Substitutions in a minibinder against ZapA

The target is the bacterial cell division protein ZapA.

Target sequence: MPQEKPVTVEIFKQTYQLGTSEGRDAEYVRRAAAYLDEKMNEAAAAVGNRAPLDIAILAALNIAEEVLAARQQKERMLDQADAQIDSFTQLLTDPDDKDDAEEDPPAGTRRF

Starting binder sequence: SKKKKKLSKKEVEEAMDFLLKLILAQVEKVMKANGGGGGAAEEEMKEVKEEITKKHEKAKDKVLKRYED

Modelled complex:
């Protein structure tokens, strides 16, 4: 039977075999493993001689913070776009404003 | 006193199209500065751009419909 070939990666001096899936091929998996390796090395440098599990937890927390920040940024950009679109369209389609009312003398009672 | 005037339908359409371009350029600039060029970051940027474009298209249609009569 044909089988999916796992991807062999090295993370924090240990070798792992990771699965792939549609949209997450070997190159994607290797890139993710390299990123985790980088974060673990950063954590190890920051805290010194600690158990590998502790270093992995610190790296995971750093990554979790990055994910949460990225999600928040995405929400802010979508909210900003919504606000810009809404504000701009209101200026273009809502004739009830102060500036136009002041310049529009033929409307009746203001200039007589 | 007042410097604002009512725009034509064509001017409104052009203004809306320009607004979309500005918003998408800003999204691309911010997301590239934060995420680099990884596959996951590129896919997320594409999704954000598509959602903004859909929202803008609906708003543009509503605006232009009021200018038809």
């Amino acid at each position: 039977m044909p089988q999916e070939k796992p991807v062999t990666v090295e993370i924090f001096k240990q070798t792992y075999q990771l699965g792939t899936s549609e949209g997450r091929d070997a190159e994607y998996v290797r890139r993710a493993a390299a990123y985790l390796d980088e974060k673990m090395n950063e954590a190890a440098a920051a805290v010194g001689n600690r158990a590998p599990l502790d270093i992995a937890i610190l790296a995971a927390l750093n990554i979790a913070e990055e994910v949460l920040a990225a999600r928040q940024q995405k929400e802010r950009m979508l909210d900003q776009a919504d606000a810009q679109i809404d504000s701009f369209t209101q200026l273009l389609t809502d004739p009830d404003d102060k500036d136009d009312a002041e310049e529009d003398p033929p409307a009746g009672t203001r200039r007589f | 006193s007042k410097k604002k005037k009512k725009l034509s339908k064509k001017e409104v359409e052009e203004a809306m199209d320009f607004l979309l371009k500005l918003i998408l350029a800003q999204v691309e600039k911010v997301m590239k500065a934060n995420g680099g060029g990884g596959g996951a970051a590129e896919e997320e940027m594409k999704e954000v751009k598509e959602e903004i474009t859909k929202k803008h298209e609906k708003a543009k249609d509503k605006v232009l419909k009021r200018y038809e009569d």

All structures and effects on binding described here are computed, not measured.

1. If we swap in Ile23Leu + Gly36Asn, does the binder hold the target any differently? Yes, it is predicted to hold on better. Binder Leu23 packs against the target's Ala81, Gln84 and Ile85, as isoleucine did, and loop position 36 still has no steady partner. The pose shifts, however: binder Glu44 gains a salt bridge to target Lys74 and Met45 meets target Gln73, while two packing contacts elsewhere go. Neither substitution can be credited alone, and the pair becomes the baseline.

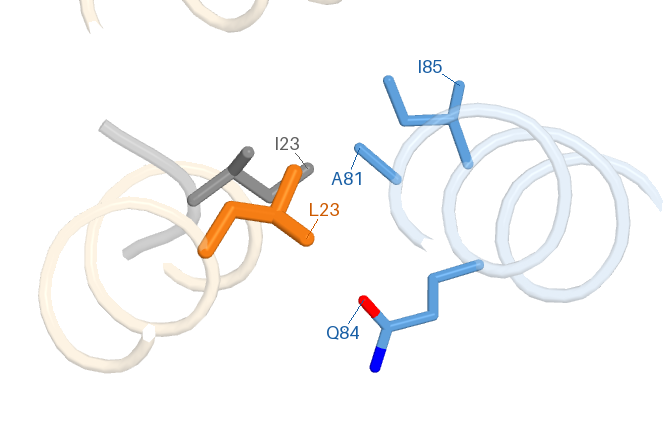
Ile23Leu beside target Ala81, Gln84 and Ile85, with the old side chain gray, the new one orange and target residues blue. Each close-up shows one of several predicted models, with close polar atoms joined by dashes; the text counts only contacts that most of the models share.

2. Should Leu23Phe + Ala59Phe bind worse than the baseline? Yes, far worse by prediction, and no reliable pose emerges. In the baseline, binder Leu23 lies against the target helix and Ala59 grazes target Ile85 and Thr89. An aromatic ring may be too bulky at either site. Both substitutions are dropped.

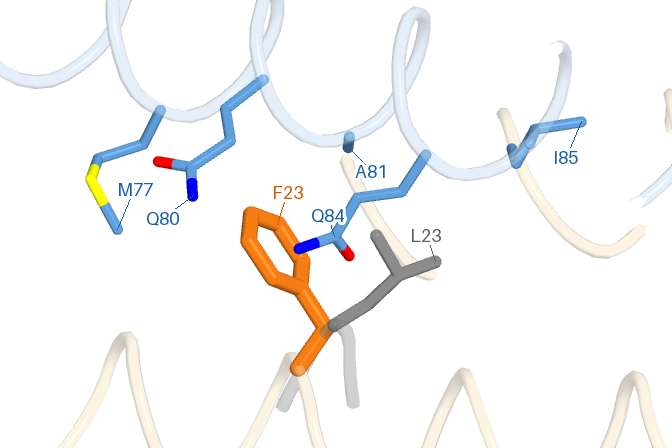
Leu23Phe with target Met77, Gln80, Ala81, Gln84 and Ile85.

3. Would Ser1Val + Leu19Val strengthen the binder's grip? No, the modelled grip weakens, so the baseline stays. Binder position 1 has no steady contact either way. On the first helix, Leu19 covers target Ile85 and Phe88, whereas valine reaches only Phe88, suggesting that this hydrophobic patch needs the longer side chain.

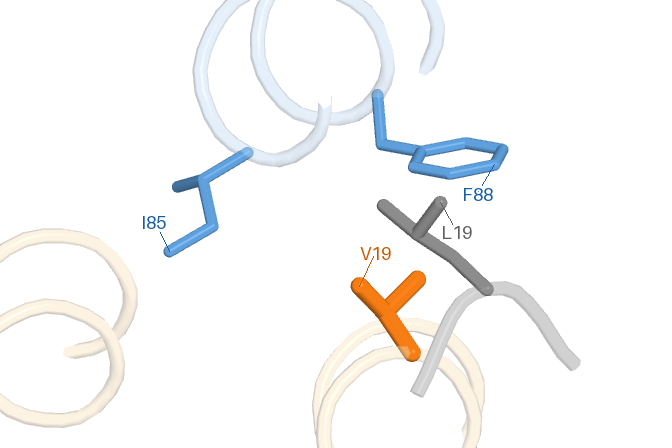
Leu19Val with target Ile85 and Phe88.

4. How would binding shift if the binder took on Glu44Tyr + Val48Asp + Arg66His? It is predicted to weaken greatly, with no trustworthy pose, and the set is discarded. The substitutions remove binder Glu44's salt bridge to target Lys74, replace the Arg66 that rests on target Thr93, and put a charge where Val48 packs against target Lys74 and Leu78. Burying aspartate is plausibly costly, but the three effects cannot be separated.

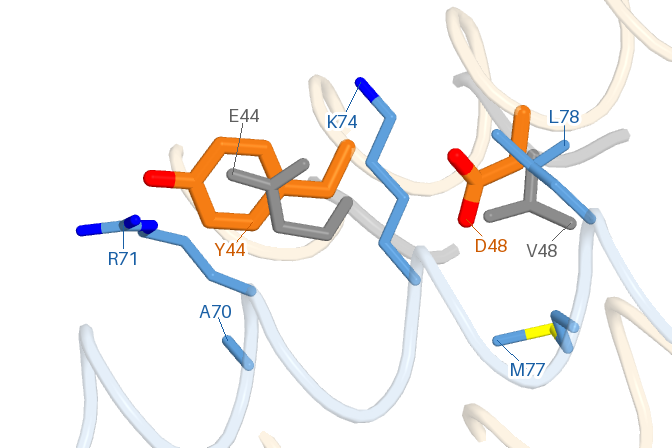
Val48Asp and Glu44Tyr with target Ala70, Arg71, Lys74, Met77 and Leu78.

5. With Ser1Trp + Lys55Val swapped in, does the binder's hold change? Yes, it is predicted to loosen, and the baseline stands. Binder Lys55, on the second helix, packs on target Leu78 and Asp82 and forms a salt bridge with the latter. Valine trades these for packing on target Ile85. Since Trp1 finds no steady partner, the loss at 55 is the likelier cause.

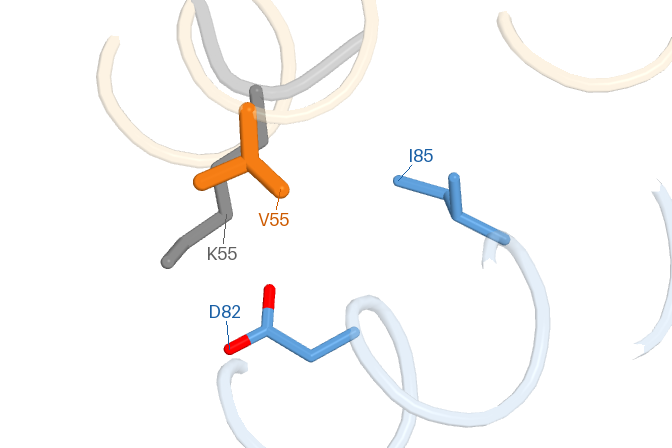
Lys55Val with target Asp82 and Ile85, the old binder laid onto the new pose.

6. Is Lys4Glu + Glu44Arg expected to bind worse than the baseline? No, about the same, and it is not adopted. The binder loses two salt bridges, from Lys4 to target Asp99 and from Glu44 to target Lys74, though Arg44 still packs on target Ala70. In a shifted pose, binder Met45 loses contacts while Met31 and Ile52 regain theirs. Neither salt bridge appears essential here.

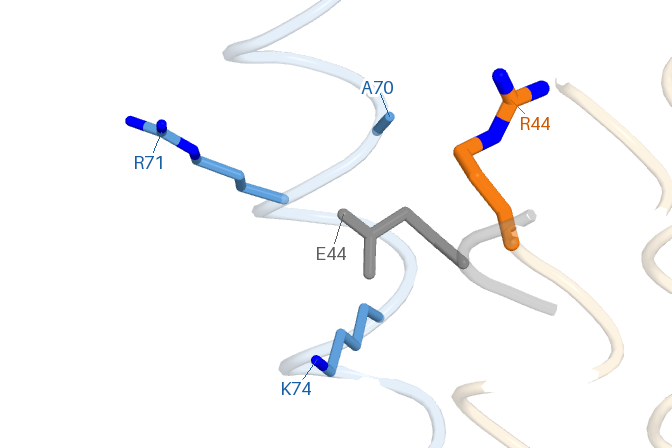
Glu44Arg with target Ala70, Arg71 and Lys74.

7. Would Val30Trp + Ala59Phe tighten the grip? No, predicted binding is much weaker, with no dependable pose, so neither is kept. Binder Val30 fits against target Gln73 and Met77, where tryptophan may be too large. Ala59Phe also appears in step 2, which makes crowding near target Ile85 and Thr89 a shared suspect, though it is never tested alone.

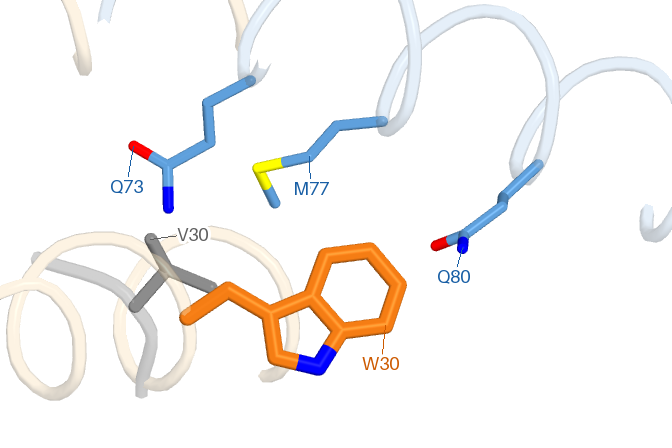
Val30Trp with target Gln73, Met77 and Gln80, the variant laid onto the earlier design's pose.

8. What would Asn34Asp + Lys55Asn do to binding? They would likely weaken it, and the baseline is unchanged. In the binder's loop, Asn34 hydrogen-bonds to target Gln73, which aspartate only brushes. Binder Asn55 keeps a hydrogen bond to target Asp82 but loses lysine's salt bridge and packing, and the pose moves. Together with step 5, this suggests that position 55 benefits from a long, positive side chain.

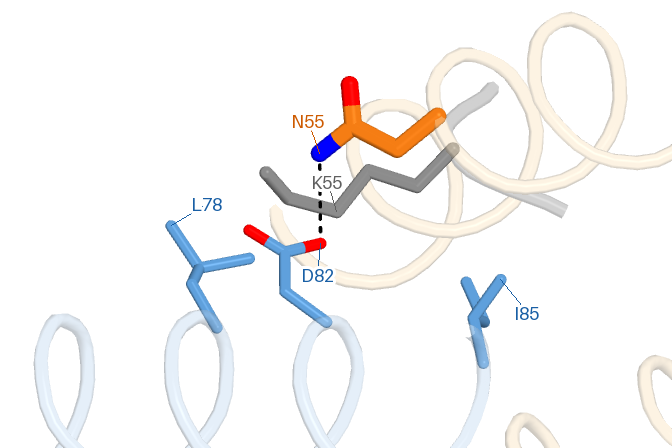
Lys55Asn with target Leu78, Asp82 and Ile85.

9. If we swap in Ala40Pro + Arg66Tyr, does the binder hold on differently? Yes, its computed hold improves, and this becomes the baseline. Binder Ala40 hardly reaches the target, whereas proline packs on target Tyr35, Glu66 and Val67. Proline is often comfortable at the start of a helix, as here. Binder Tyr66 keeps the packing on target Thr93 and adds a hydrogen bond to its backbone. Either substitution, or both, could account for the gain.

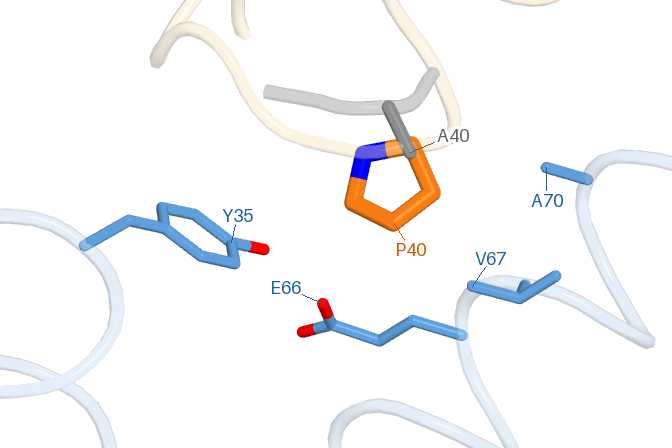
Ala40Pro with target Tyr35, Glu66, Val67 and Ala70.

10. Should Met16Phe + Leu23Ile + Glu47Arg bind worse than the baseline? Yes, the prediction is far worse, and all three are set aside. Binder Phe16 keeps target Phe88 and Leu92 but loses Thr89, while Ile23 has the same partners as leucine. Binder Arg47 forfeits glutamate's salt bridge to target Lys74 and may be repelled by it. The pose also shifts, and binder Pro40 loses its packing.

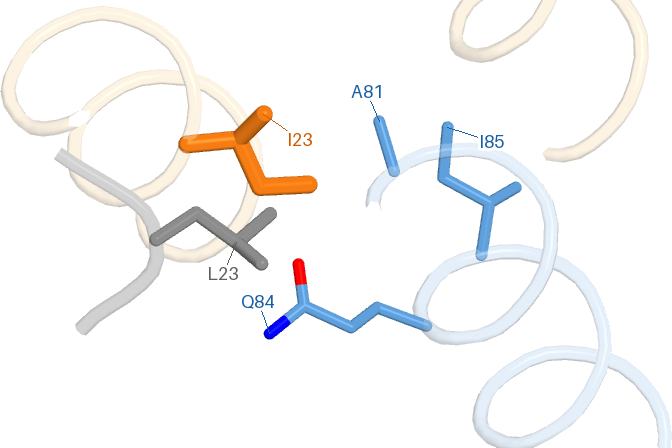
Leu23Ile with target Ala81, Gln84 and Ile85.

11. Would Lys2Asn + Lys62Glu strengthen the grip? No, predicted binding stays roughly where it was, as does the baseline. Neither binder position touches the target steadily before or after, which probably explains why even a charge reversal matters so little.

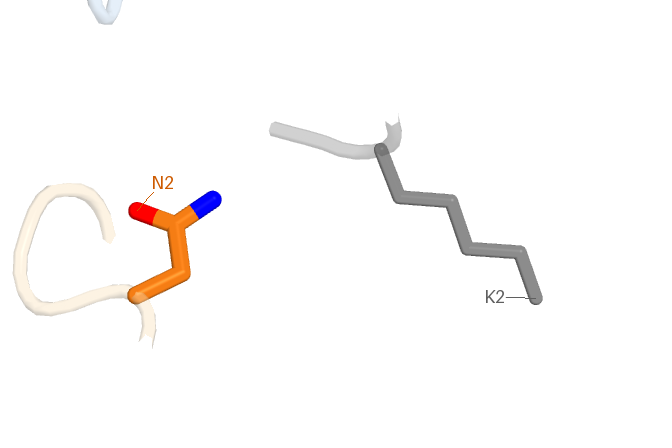
Lys2Asn, with the old binder laid onto the new pose and no target residue close enough to draw.

12. How would binding respond to Glu44Asp + Ile52Leu? It is expected to weaken sharply, so the pair is dropped. Aspartate keeps the charge at binder position 44 but is one carbon shorter, and only skims target Ala70 and Lys74. Binder Leu52 loses isoleucine's packing on target Ala81, and Leu23 and Pro40 lose contacts too. Because the variant carrying Arg44 in step 6 holds steady without the salt bridge, reach at 44 or shape at 52 may matter more than charge.

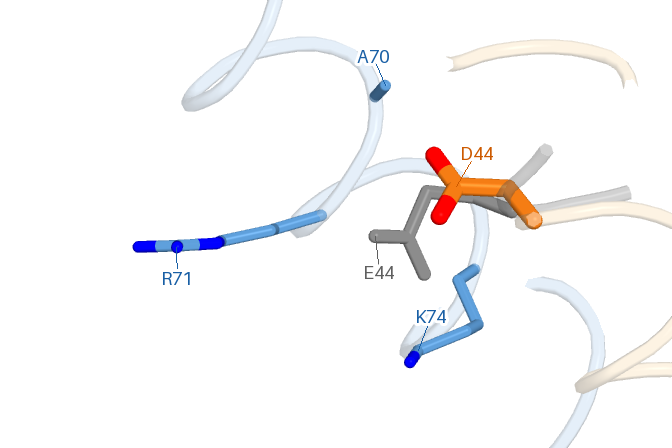
Glu44Asp with target Ala70, Arg71 and Lys74.

13. Does swapping in Pro40Ala + Ala41Asp + Tyr66Arg alter the hold? Yes, the binder loses some of its predicted hold, and the baseline remains. Binder Ala40 gives up proline's packing on target Tyr35, Glu66 and Val67, Asp41 has no steady contact, and Arg66 lacks the hydrogen bond to target Thr93. The pose shifts as well. This agrees with step 9, although the added aspartate may contribute.

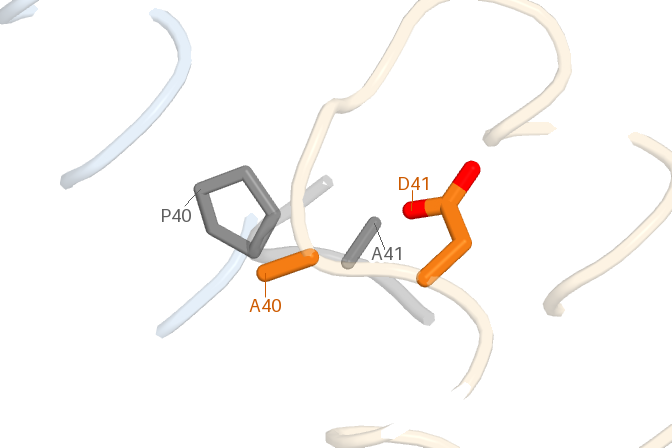
Pro40Ala and Ala41Asp, with the old binder laid onto the new pose and no target residue near enough to draw.

14. Should Gly37Pro + Ala41Met + Glu51Tyr bind worse than the baseline? No, it is predicted to bind better, and all three carry forward. Binder Met41 packs on target Ala70 and Gln73, where alanine merely grazed Ala70. Binder Tyr51 loses glutamate's salt bridge to target Lys74 but keeps Leu78, and both packs on and hydrogen-bonds to target Asp82. Pro37 scarcely touches the target, yet may stiffen the binder's loop, where Asn36 now hydrogen-bonds to target Lys39 and Glu66. These gains apparently outweigh a few contacts lost elsewhere.

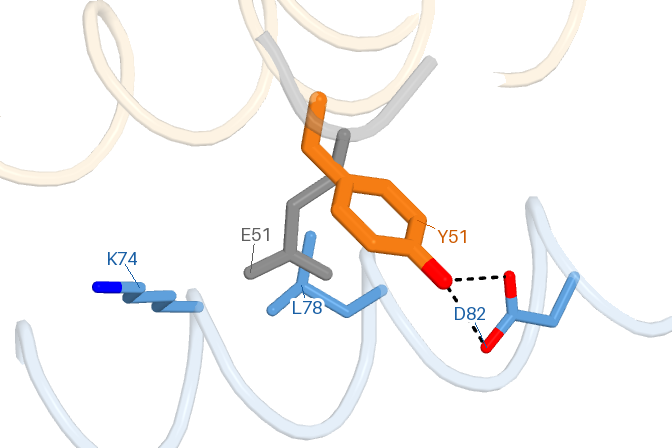
Glu51Tyr with target Lys74, Leu78 and Asp82.

15. Would Pro40Lys + Met41Val firm up the grip? No, the modelled grip is far weaker, and neither is retained. Both binder positions lose steady contact with the target. As the pose moves, binder Asn36 loses its hydrogen bonds and Glu43 its salt bridge to target Arg31. The start of the second helix thus seems to anchor the polar contacts around it.

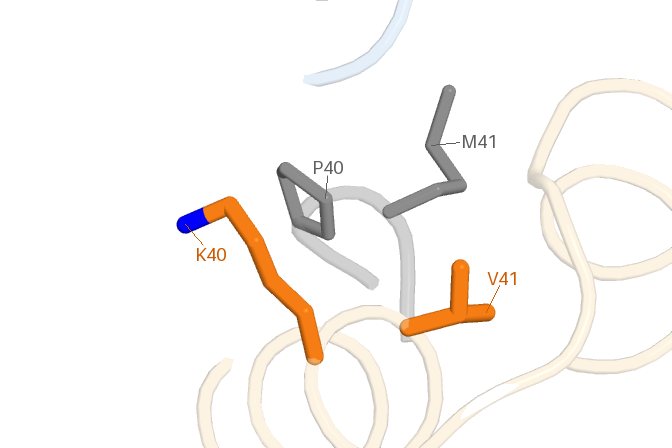
Pro40Lys and Met41Val, with the old binder laid onto the new pose and no target residue within drawing range.

16. How would binding shift with Lys2Asn + Leu22Met? It would probably not shift, and the baseline is kept. Binder Lys2 only brushes target Asp97, and Asn2 makes no steady contact. Neither does binder position 22 with either side chain, so there appears to be little to gain or lose.

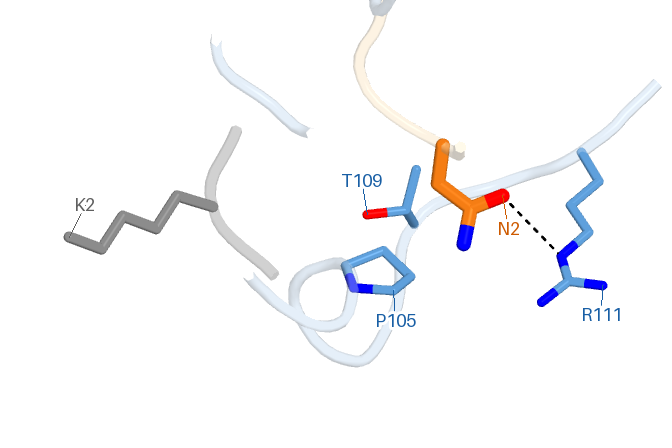
Lys2Asn with target Pro105, Thr109 and Arg111, the old binder laid onto the new pose.

17. If we swap in Asn36Gly + Tyr51Glu + Tyr66Arg, is the hold any different? Yes, it is predicted to slacken, so these reversions are not kept. Binder Gly36 has no side chain to pack on target Tyr35 or hydrogen-bond to Lys39 and Glu66. Binder Glu51 keeps target Leu78 but loses Asp82, whose charge it shares. Binder position 66 packs on target Thr93 either way, so the contacts point mainly to 36 and 51.

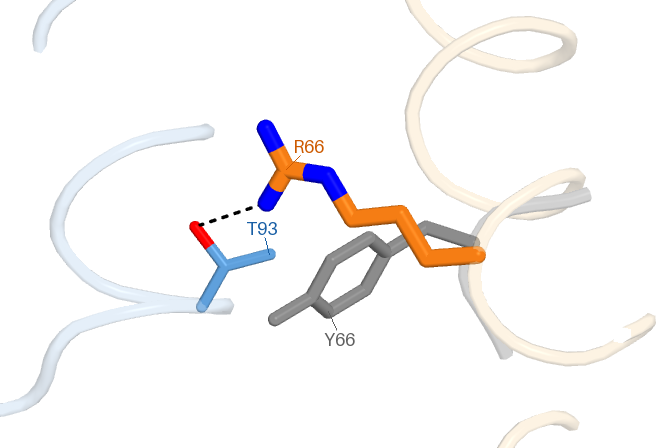
Tyr66Arg with target Thr93, the old binder laid onto the new pose.

The best design overall comes from step 14 and carries Ile23Leu + Gly36Asn + Gly37Pro + Ala40Pro + Ala41Met + Glu51Tyr + Arg66Tyr. It is predicted to bind far better than the starting binder, with a confidently modelled interface.

Final binder sequence: SKKKKKLSKKEVEEAMDFLLKLLLAQVEKVMKANGNPGGPMEEEMKEVKEYITKKHEKAKDKVLKYYED

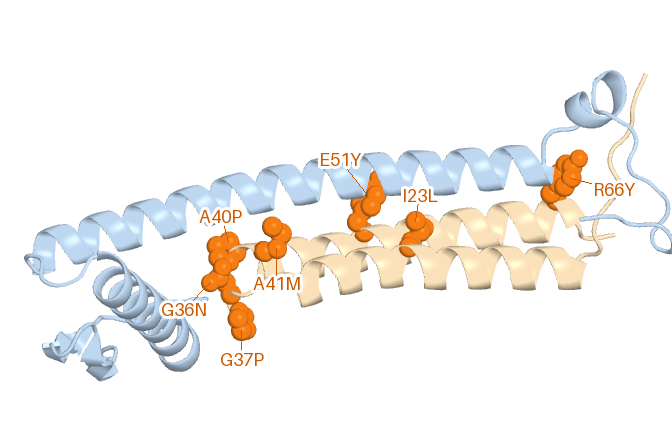
The whole final complex, with the target pale blue, the binder pale orange and side chains that differ from the start as orange spheres.

The predictions favor a binder that covers the target's hydrophobic stripe of Met77, Leu78, Ala81, Ile85, Phe88 and Leu92 with small to medium nonpolar side chains. Binder Ala15, Met16, Leu19, Leu23, Val27 and Val30 supply these from the first helix, and Met45, Val48, Ile52 and Val63 from the second. Alongside, they favor acidic binder residues at 44 and 47 facing target Lys74, and Tyr51 and Lys55 facing target Asp82. At one end, binder Pro40 and Met41 pack around target Tyr35, Val67 and Ala70, with Asn36 supplying hydrogen bonds. At the other, binder Tyr66 rests on target Thr93.

Since every step combines substitutions, the cautions are inferences. The predictions argue against large aromatics at binder positions 23, 30 and 59, shorter side chains at 19, 44 and 55, a charge at 48, a positive residue at 47, and giving up the packing of Pro40 and Met41.